# A minibinder for a PemK/MazF family toxin

An exposed loop phenylalanine stands in the middle of this site, with the edge of a β-sheet to one side and helices to the other. The target is a type II toxin-antitoxin system PemK/MazF family toxin from Bacillaceae, and the binder has 64 residues. All structures and binding effects described here are computed, and none has been measured.

Target sequence: MEKESQISNNDSQNEKELPFLPIGTIVNARLEFKHIETGESIQSRPRPVLVLRDYGDGAVKIATITSRIEKKHVQEYGHLLEKSEEYGLKKKSAVLCTRFNIGVLAKENLSEPYAHVPFTEMKKILEKAEALNKKEHGLQIRLVSELER

Starting binder: HSTEYYFSLNGTVFFVFNPETGEVSIKVPEKYADLKEVILKTYEPEEIKDDVKDMFEDVKEEQQ

Predicted complex (target, then binder):
């Protein structure tokens, strides 16, 4: 009697039925811009993002994916997806690993999954994101030390 | 009247876009003010701003 086991969560059935998104899943997401004065939200068309973690509460950690792989910052701070076409991406693309390209989105705003990046490649992506995060943290500590003398 | 929009994935770094001028600025909340300096010294800000402009073009296309 599976139906009765859901008493603790009376949210809509659609929200309850959102699939768990494993690490390495590729989905599309609409990015949201807000008007500074009115708070009005406007959304992009869907764009590819890489799932880094599903928190299980409707929040999903993602990194953005870009096809602008000729850009210097993409080459330096991104992870090139050599098998982009196998991942359903129309162009050769990269995952941006910097902290301002990693964030949390509501699962309800994500498309159905359409690809999966293997764990061996995901490990490289996570290691790069961690290295950049430590670099930013180290620079922040150094700057604070300089202000103190 | 402001026509500006903002965008942030992480809640600590905000991008402010002015659709009338095409300008993007990087804003960081006061409690993270030192992080702005770190970002601007670590990364090429004009390339990052250009990515935000491209994201906003996707918004403009959706709005028609």
């Amino acid at each position: 009697m599976e139906k009765e086991s859901q008493i603790s969560n009376n949210d809509s059935q659609n929200e309850k039925e959102l699939p768990f998104l494993p690490i390495g899943t590729i989905v599309n997401a609409r990015l949201e811009f807000k008007h500074i004065e009115t708070g009005e939200s406007i959304q992009s068309r869907p764009r590819p993002v890489l799932v880094l973690r599903d928190y299980g509460d409707g929040a999903v950690k993602i990194a953005t994916i870009t096809s602008r792989i000729e850009k210097k910052h993409v080459q330096e701070y991104g992870h090139l997806l050599e098998k982009s076409e196998e991942y359903g991406l129309k162009k050769k693309s990269a995952v941006l690993c910097t902290r301002f390209n990693i964030g949390v989105l509501a699962k309800e705003n994500l498309s159905e999954p359409y690809a999966h990046v293997p764990f061996t490649e995901m490990k490289k992506i996570l290691e790069k994101a961690e290295a950049l995060n430590k670099k930013e943290h180290g620079l922040q500590i150094r700057l604070v030390s300089e202000l103190e003398r | 009247h402001s026509t500006e929009y903002y965008f942030s994935l992480n809640g600590t770094v905000f991008f402010v876009f002015n659709p009338e001028t095409g300008e993007v600025s990087i804003k960081v909340p006061e409690k993270y003010a030192d992080l702005k300096e770190v970002i601007l010294k670590t990364y090429e800000p004009e390339e990052i701003k250009d990515d935000v402009k491209d994201m906003f073009e996707d918004v403009k296309e959706e709005q028609q």

Each variant is compared with the baseline, the best design up to that point. Replacements come in pairs, so their individual effects can only be inferred.

## Tyr6Ala/Leu9Lys

Binder Tyr6, in the first strand, pairs its backbone with target Lys34 and rests against Lys34 and Ile36, while Leu9, in the following loop, touches target Asn101. Predicted affinity falls sharply. The variant has no reliable placement on the target, so new contacts cannot be read. Removing the ring may weaken the strand's support, and lysine may suit the loop poorly.

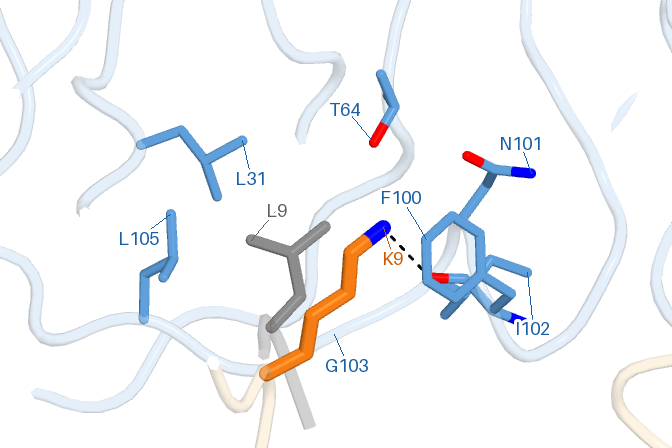
Leu9Lys near target Phe100, Asn101 and Ile102, with the old side chain gray, the new one orange and target residues blue. Only one of the repeated predictions is pictured each time, with dashes for its possible hydrogen bonds; the text follows the consensus of the predictions, so the two can differ.

## Phe15Tyr/Phe56Ile

Phe15, in the binder's second strand, lies against target Phe100, and Phe56, in its second helix, against target Phe33 and Ile42. The pair is predicted to diminish binding greatly. Again no dependable complex emerges. An added hydroxyl and a smaller, branched side chain could each disturb this nonpolar packing.

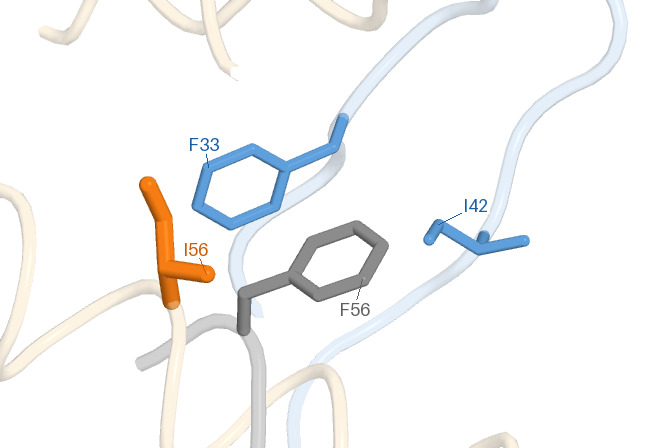
Phe56Ile with target Phe33 and Ile42.

## Tyr6Phe/Phe7Ile

Next to Tyr6 and its contacts with target Lys34 and Ile36, binder Phe7 meets target Leu31 and Phe33. This variant is a poorer predicted binder. Phe6 keeps the backbone pairing but no longer packs against Lys34, and Ile7 trades Leu31 for target Phe100. The binder shifts and loses its hold on target Tyr77, so the cost may extend beyond the strand.

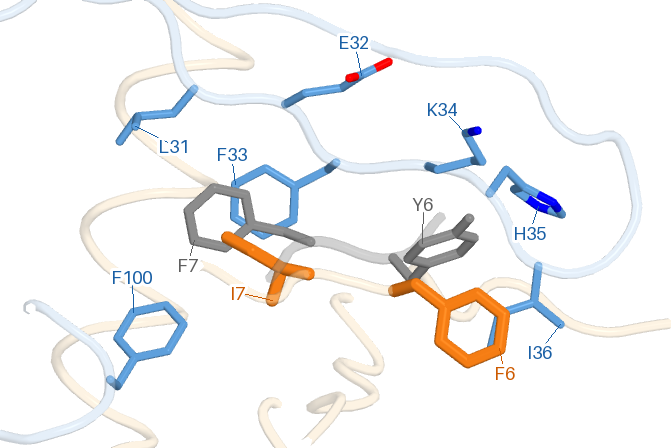
Tyr6Phe/Phe7Ile with target Leu31, Phe33, Lys34, Ile36 and Phe100.

## Asn10His/Asp50Pro

The binder's loop residue Asn10 hydrogen-bonds to the backbone of target Arg99, and Asp50, in the second helix, forms salt bridges with target Arg68 and Lys71. Predicted affinity falls. In a shifted complex, His10 only grazes target Ile102 and Pro50 leans on target His73. The lost polar contacts are a likely cause, and proline may also strain the helix.

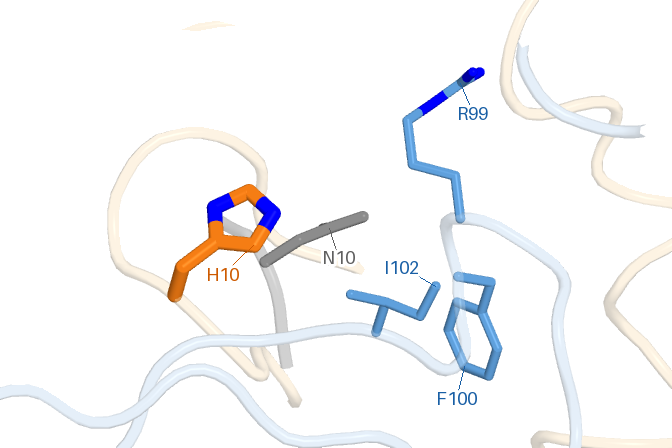
Asn10His with target Arg99, Phe100 and Ile102.

## Glu47Lys/Met55Tyr

Both positions lie in the binder's second helix, where Glu47 hydrogen-bonds to target His73 and Met55 rests on target Leu31 and Phe33. Together the replacements are predicted to boost binding greatly, and the variant becomes the baseline.

The binder resettles with Lys47 against target Tyr77. Tyr55 keeps the methionine's partners, reaches target Arg47, Thr64 and Phe100, and hydrogen-bonds to target Thr64 and Asn101. Tyrosine seems well matched to a pocket with nonpolar walls and polar groups at its far end, though Lys47 may share the credit.

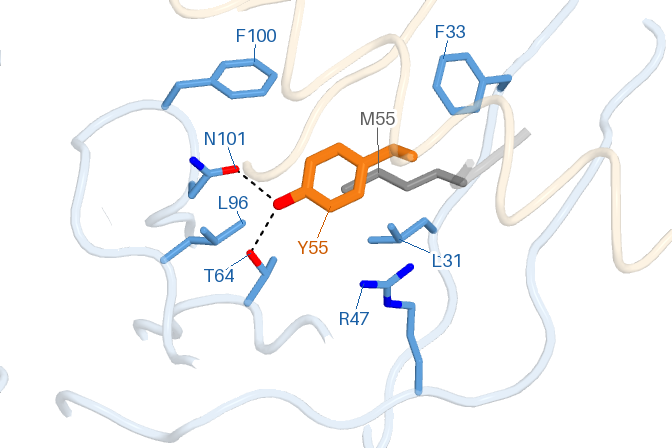
Met55Tyr among target Leu31, Phe33, Arg47, Thr64, Phe100 and Asn101.

## Asn10Glu/Glu44Asp

In the new baseline, binder Asn10 only brushes target Val104, and Glu44, in the loop between the helices, scarcely reaches target His137. The result is a poorer predicted binder. Glu10 skims target Gly103 and Val104, Asp44 finds no stable partner, and binder Thr12 leaves target Leu147. These peripheral changes do not clearly explain the decline.

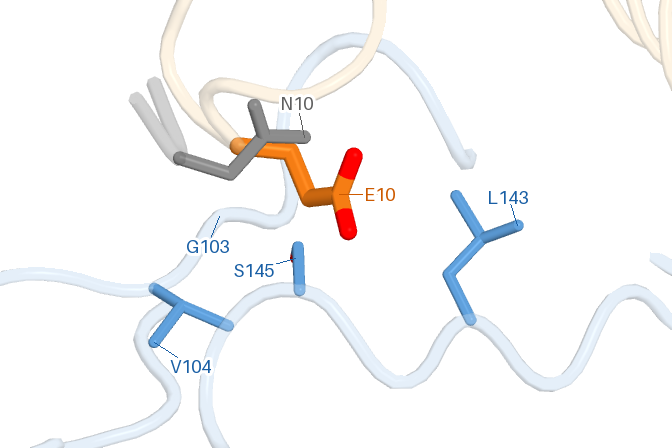
Asn10Glu near target Gly103 and Val104.

## Phe7His/Phe17Ile

Binder Phe7 now contacts target Phe33 and Phe100, and Phe17, in the second strand, also touches Phe33. Predicted affinity drops steeply. Both new residues keep those partners, and His7 adds a hydrogen bond to the backbone of target Glu32. However, binder Tyr43 and Ile48 come away from Phe100. A more polar ring and a smaller neighbor probably support the aromatic cluster less well.

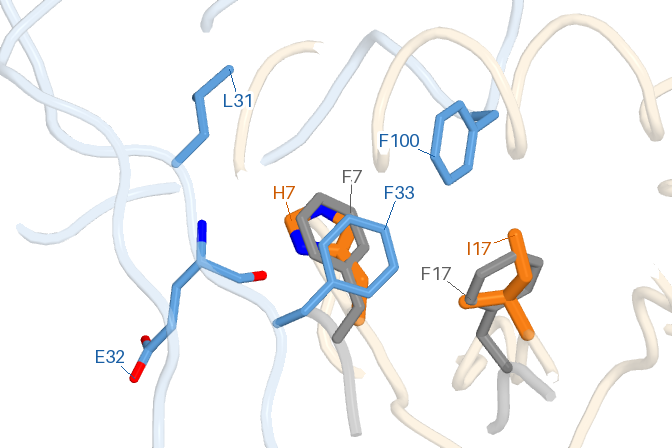
Phe7His/Phe17Ile with target Glu32, Phe33 and Phe100.

## Glu4Ser/Tyr5Gly

Binder Glu4 pairs its backbone with target Ile36, and Tyr5 spreads across target Phe33, Lys34, His35 and Ile42. These replacements are predicted to diminish binding severely. No trustworthy arrangement is found. Glycine removes a broad packing surface and makes the strand more flexible, which could undo the pairing.

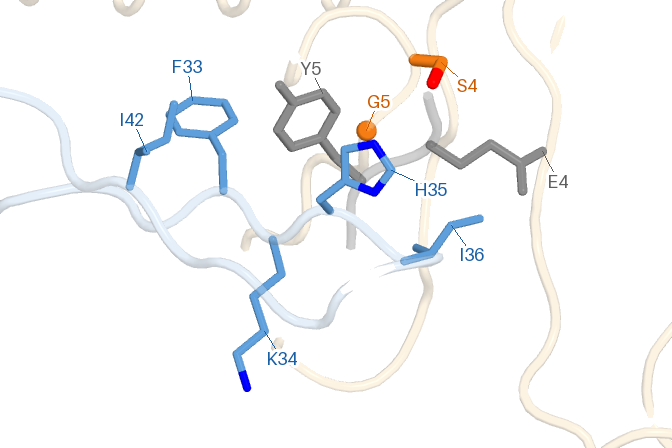
Glu4Ser/Tyr5Gly with target Phe33, Lys34, His35, Ile36 and Ile42.

## Lys47Met/Lys60Arg

Binder Lys47 lies along target Tyr77, while Lys60, late in the same helix, makes glancing contact with target Ile42. Predicted affinity falls. Met47 still meets Tyr77, Arg60 has no lasting contact, and the binder moves, separating its Phe17 from target Phe33. Lysine's charge may suit the nearby acidic target residues, but the contacts do not establish this.

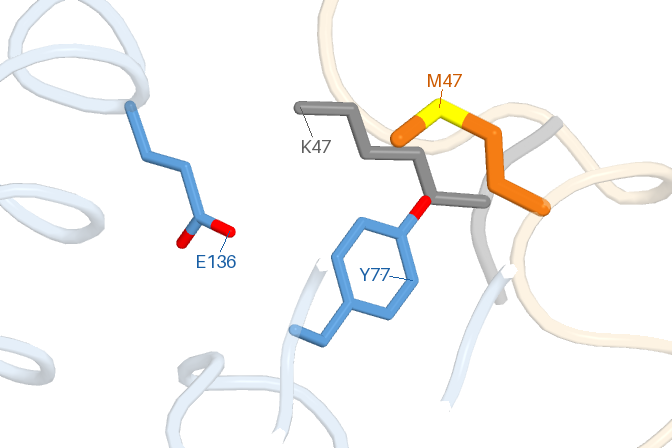
Lys47Met with target Tyr77 and Glu136.

## Tyr6Trp/Asp51Leu

Binder Tyr6 pairs with target Lys34 and touches Ile36, while Asp51, in the second helix, sits against target Phe100 and hydrogen-bonds to Asn101. This is a much poorer predicted binder. Trp6 preserves the tyrosine's contacts. Leu51 touches target His73, Leu96 and Phe100 but gives up the hydrogen bond, and binder Tyr55 loses target Arg47. Leucine may fit awkwardly beside Tyr55, although the tryptophan cannot be excluded as the cause.

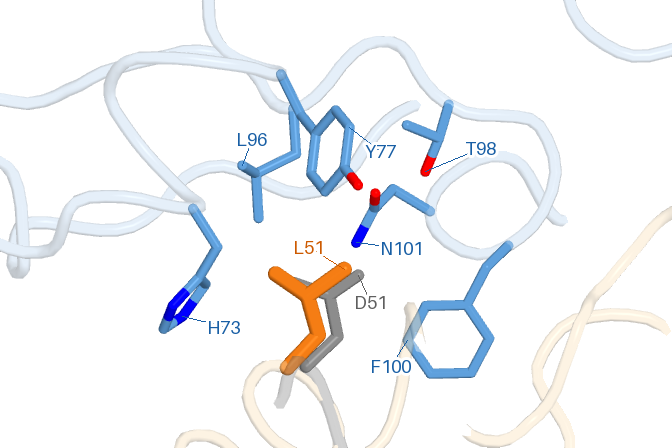
Asp51Leu with target His73, Leu96, Phe100 and Asn101.

## Glu4Gln/Tyr55Leu

Binder Glu4 pairs with target Ile36, and Tyr55 fills the pocket reaching to target Thr64 and Asn101. Predicted affinity falls a long way. Gln4 retains the same contacts, whereas Leu55 touches only target Leu31, Phe33 and Phe100 and makes no hydrogen bonds. The loss of tyrosine's reach and hydroxyl is the likelier explanation.

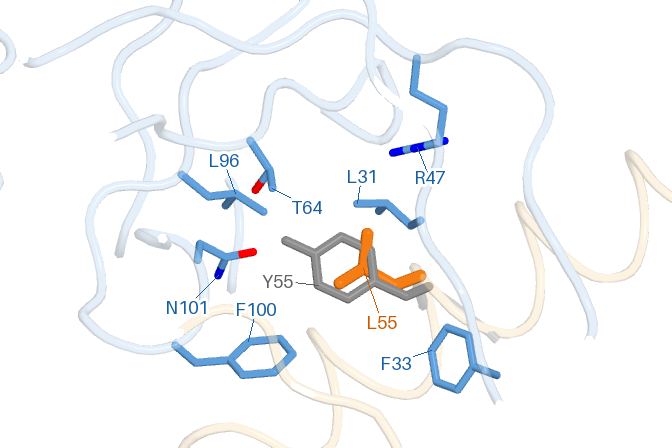
Tyr55Leu with target Leu31, Phe33, Thr64, Phe100 and Asn101.

## Asp51Leu/Val59Phe

Binder Asp51 engages target Phe100 and Asn101, and Val59, two helical turns on, nestles against target Phe33, Ile42, Gln43 and Ser44. The combination is predicted to diminish binding. Leu51 meets target His73 and Phe100, again without the hydrogen bond, and Phe59 keeps only Phe33 and Ile42. The binder shifts, perhaps because the ring is too bulky for the valine's place.

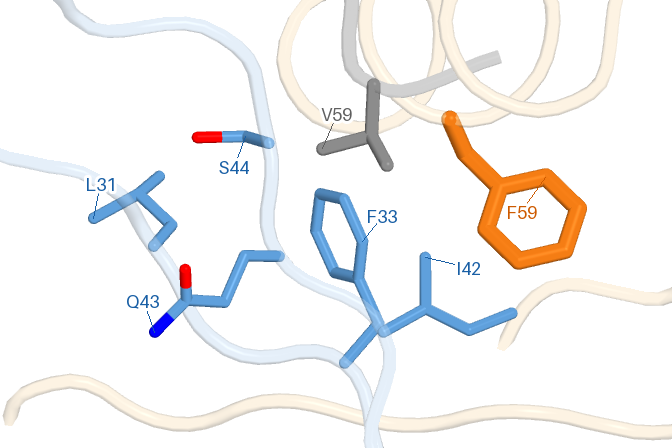
Val59Phe with target Phe33, Ile42, Gln43 and Ser44.

## Ser2Asn/Asp51Ile

Near the binder's N-terminus, Ser2 makes a backbone hydrogen bond to target His35 and touches Glu37, while Asp51 still contacts target Phe100 and Asn101. Predicted affinity rises, and both replacements enter the baseline.

Asn2 only skims the serine's partners, and Ile51 rests on target His73. Elsewhere, binder Asn10 regains the backbone of target Arg99 and binder Val13 returns to Phe100. The aspartate's hydrogen bond is evidently dispensable. Removing a charge beside an aromatic ring may help, but both Leu51 variants did that too, so side-chain shape or the accompanying replacements presumably make the difference.

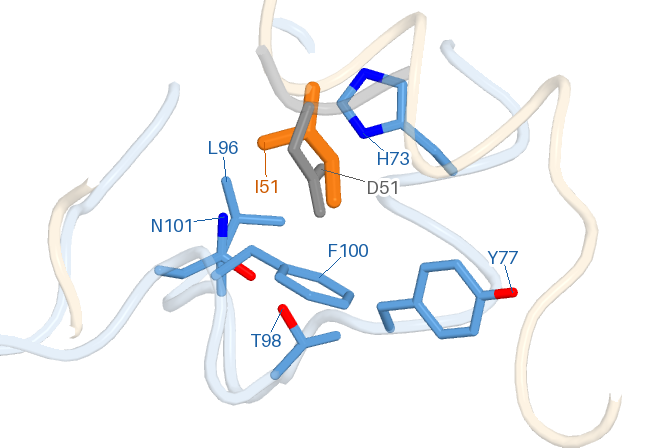
Asp51Ile with target His73, Tyr77, Phe100 and Asn101.

## Asn10Asp/Phe15Leu

Binder Asn10 hydrogen-bonds to the backbone of target Arg99, and Phe15 lies on target Phe100. This variant is a better predicted binder and is carried forward. Asp10 forms a salt bridge with Arg99, Leu15 stays on Phe100, and binder Leu9 joins it there. The charge pair is a plausible contributor. Glu10 made no such bridge, but it was longer and sat in an earlier baseline with the loop placed differently.

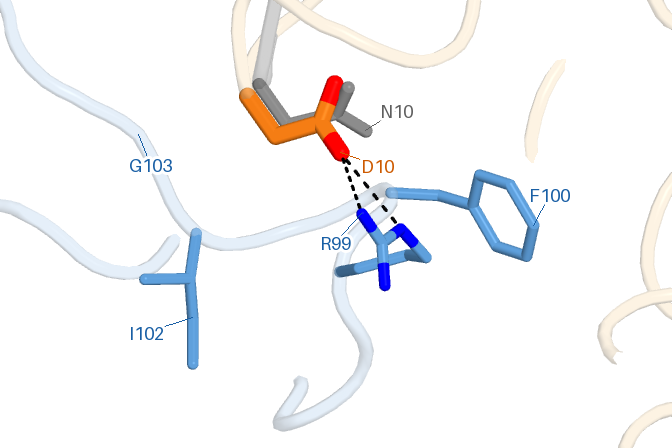
Asn10Asp with target Arg99 and Phe100.

## His1Gln/Val38Arg

Binder His1 has no persistent target contact, while Val38, in the first helix, fits against target Glu136, Leu139 and Gln140. Predicted affinity falls heavily. Gln1 remains free and Arg38 hardly reaches Gln140. The binder is displaced, its Leu9 leaving target Phe100, Asn101 and Ile102. A long, charged side chain probably cannot occupy the compact space between the helices.

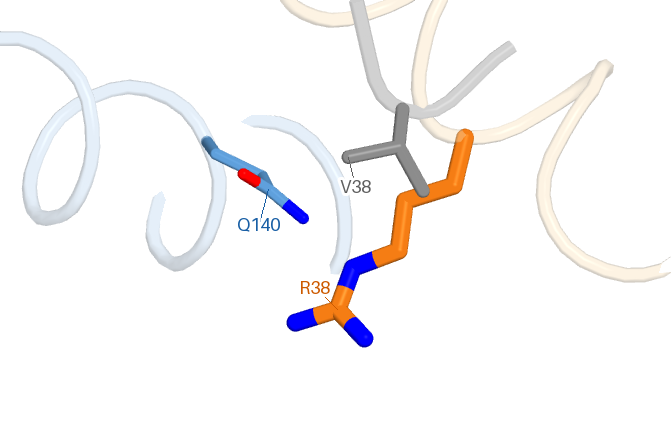
Val38Arg near target Gln140, with the old binder superposed on the new pose.

## Ile48Phe/Tyr55Gln

Binder Ile48 touches target Phe100, and Tyr55 hydrogen-bonds from its pocket to target Thr64, Asn101 and the Phe100 backbone. The pair is predicted to diminish binding markedly. Phe48 adds a contact with target Thr98, but Gln55 keeps only target Leu31 and Phe33. Glutamine apparently cannot reach the polar partners, though the bulkier Phe48 may also contribute.

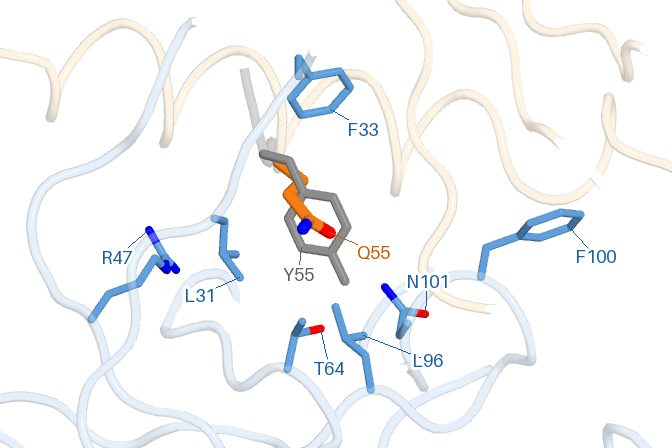
Tyr55Gln with target Leu31, Phe33, Thr64, Phe100 and Asn101.

## Ser2Asn/Asn10Asp/Phe15Leu/Glu47Lys/Asp51Ile/Met55Tyr

The best design overall carries these six replacements. It is a far better predicted binder than the start, with a confidently modelled interface.

Final binder: HNTEYYFSLDGTVFLVFNPETGEVSIKVPEKYADLKEVILKTYEPEKIKDIVKDYFEDVKEEQQ

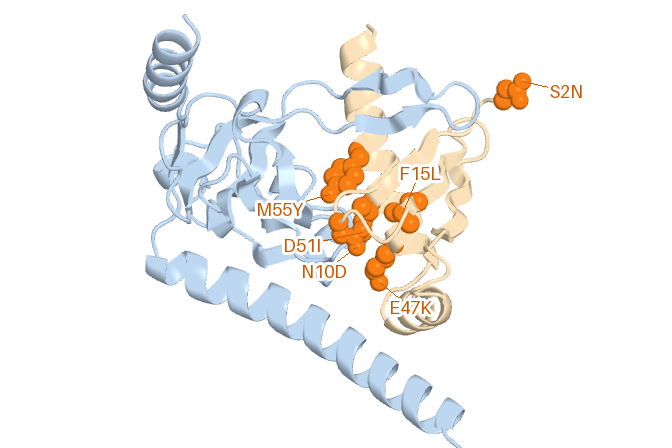
The final complex, with the target pale blue, the binder pale orange and the replaced side chains as orange spheres.

## What the target wants

The predictions favor nonpolar cover for target Phe33 and Phe100. Binder Tyr5, Phe7, Val52, Phe56 and Val59 surround the first, and Leu9, Leu15, Tyr43, Ile48 and Ile51 the second. The best-supported preference is tyrosine at binder position 55, combining ring packing with hydrogen bonds to target Thr64 and Asn101. Variants with methionine, leucine or glutamine there all fare worse, though each also differs elsewhere.

They also favor an intact binder strand, paired through positions 4 and 6 with target Ile36 and Lys34 and keeping its aromatic residues at 5 to 7. Compact valines appear to suit positions 38 and 59. At the rim, the preferred design places Asp10 against target Arg99 and Lys47 along target Tyr77, while Asp54, Asp58, Glu61 and Glu62 face the target's basic Lys71, Arg68, Arg47, Arg45 and Arg30.

On this paired evidence, the changes to avoid are stripping side chains from the strand, adding polar groups to the phenylalanine cluster, putting proline in the second helix, leucine at 51 or bulk at 38 and 59, and giving up Tyr55.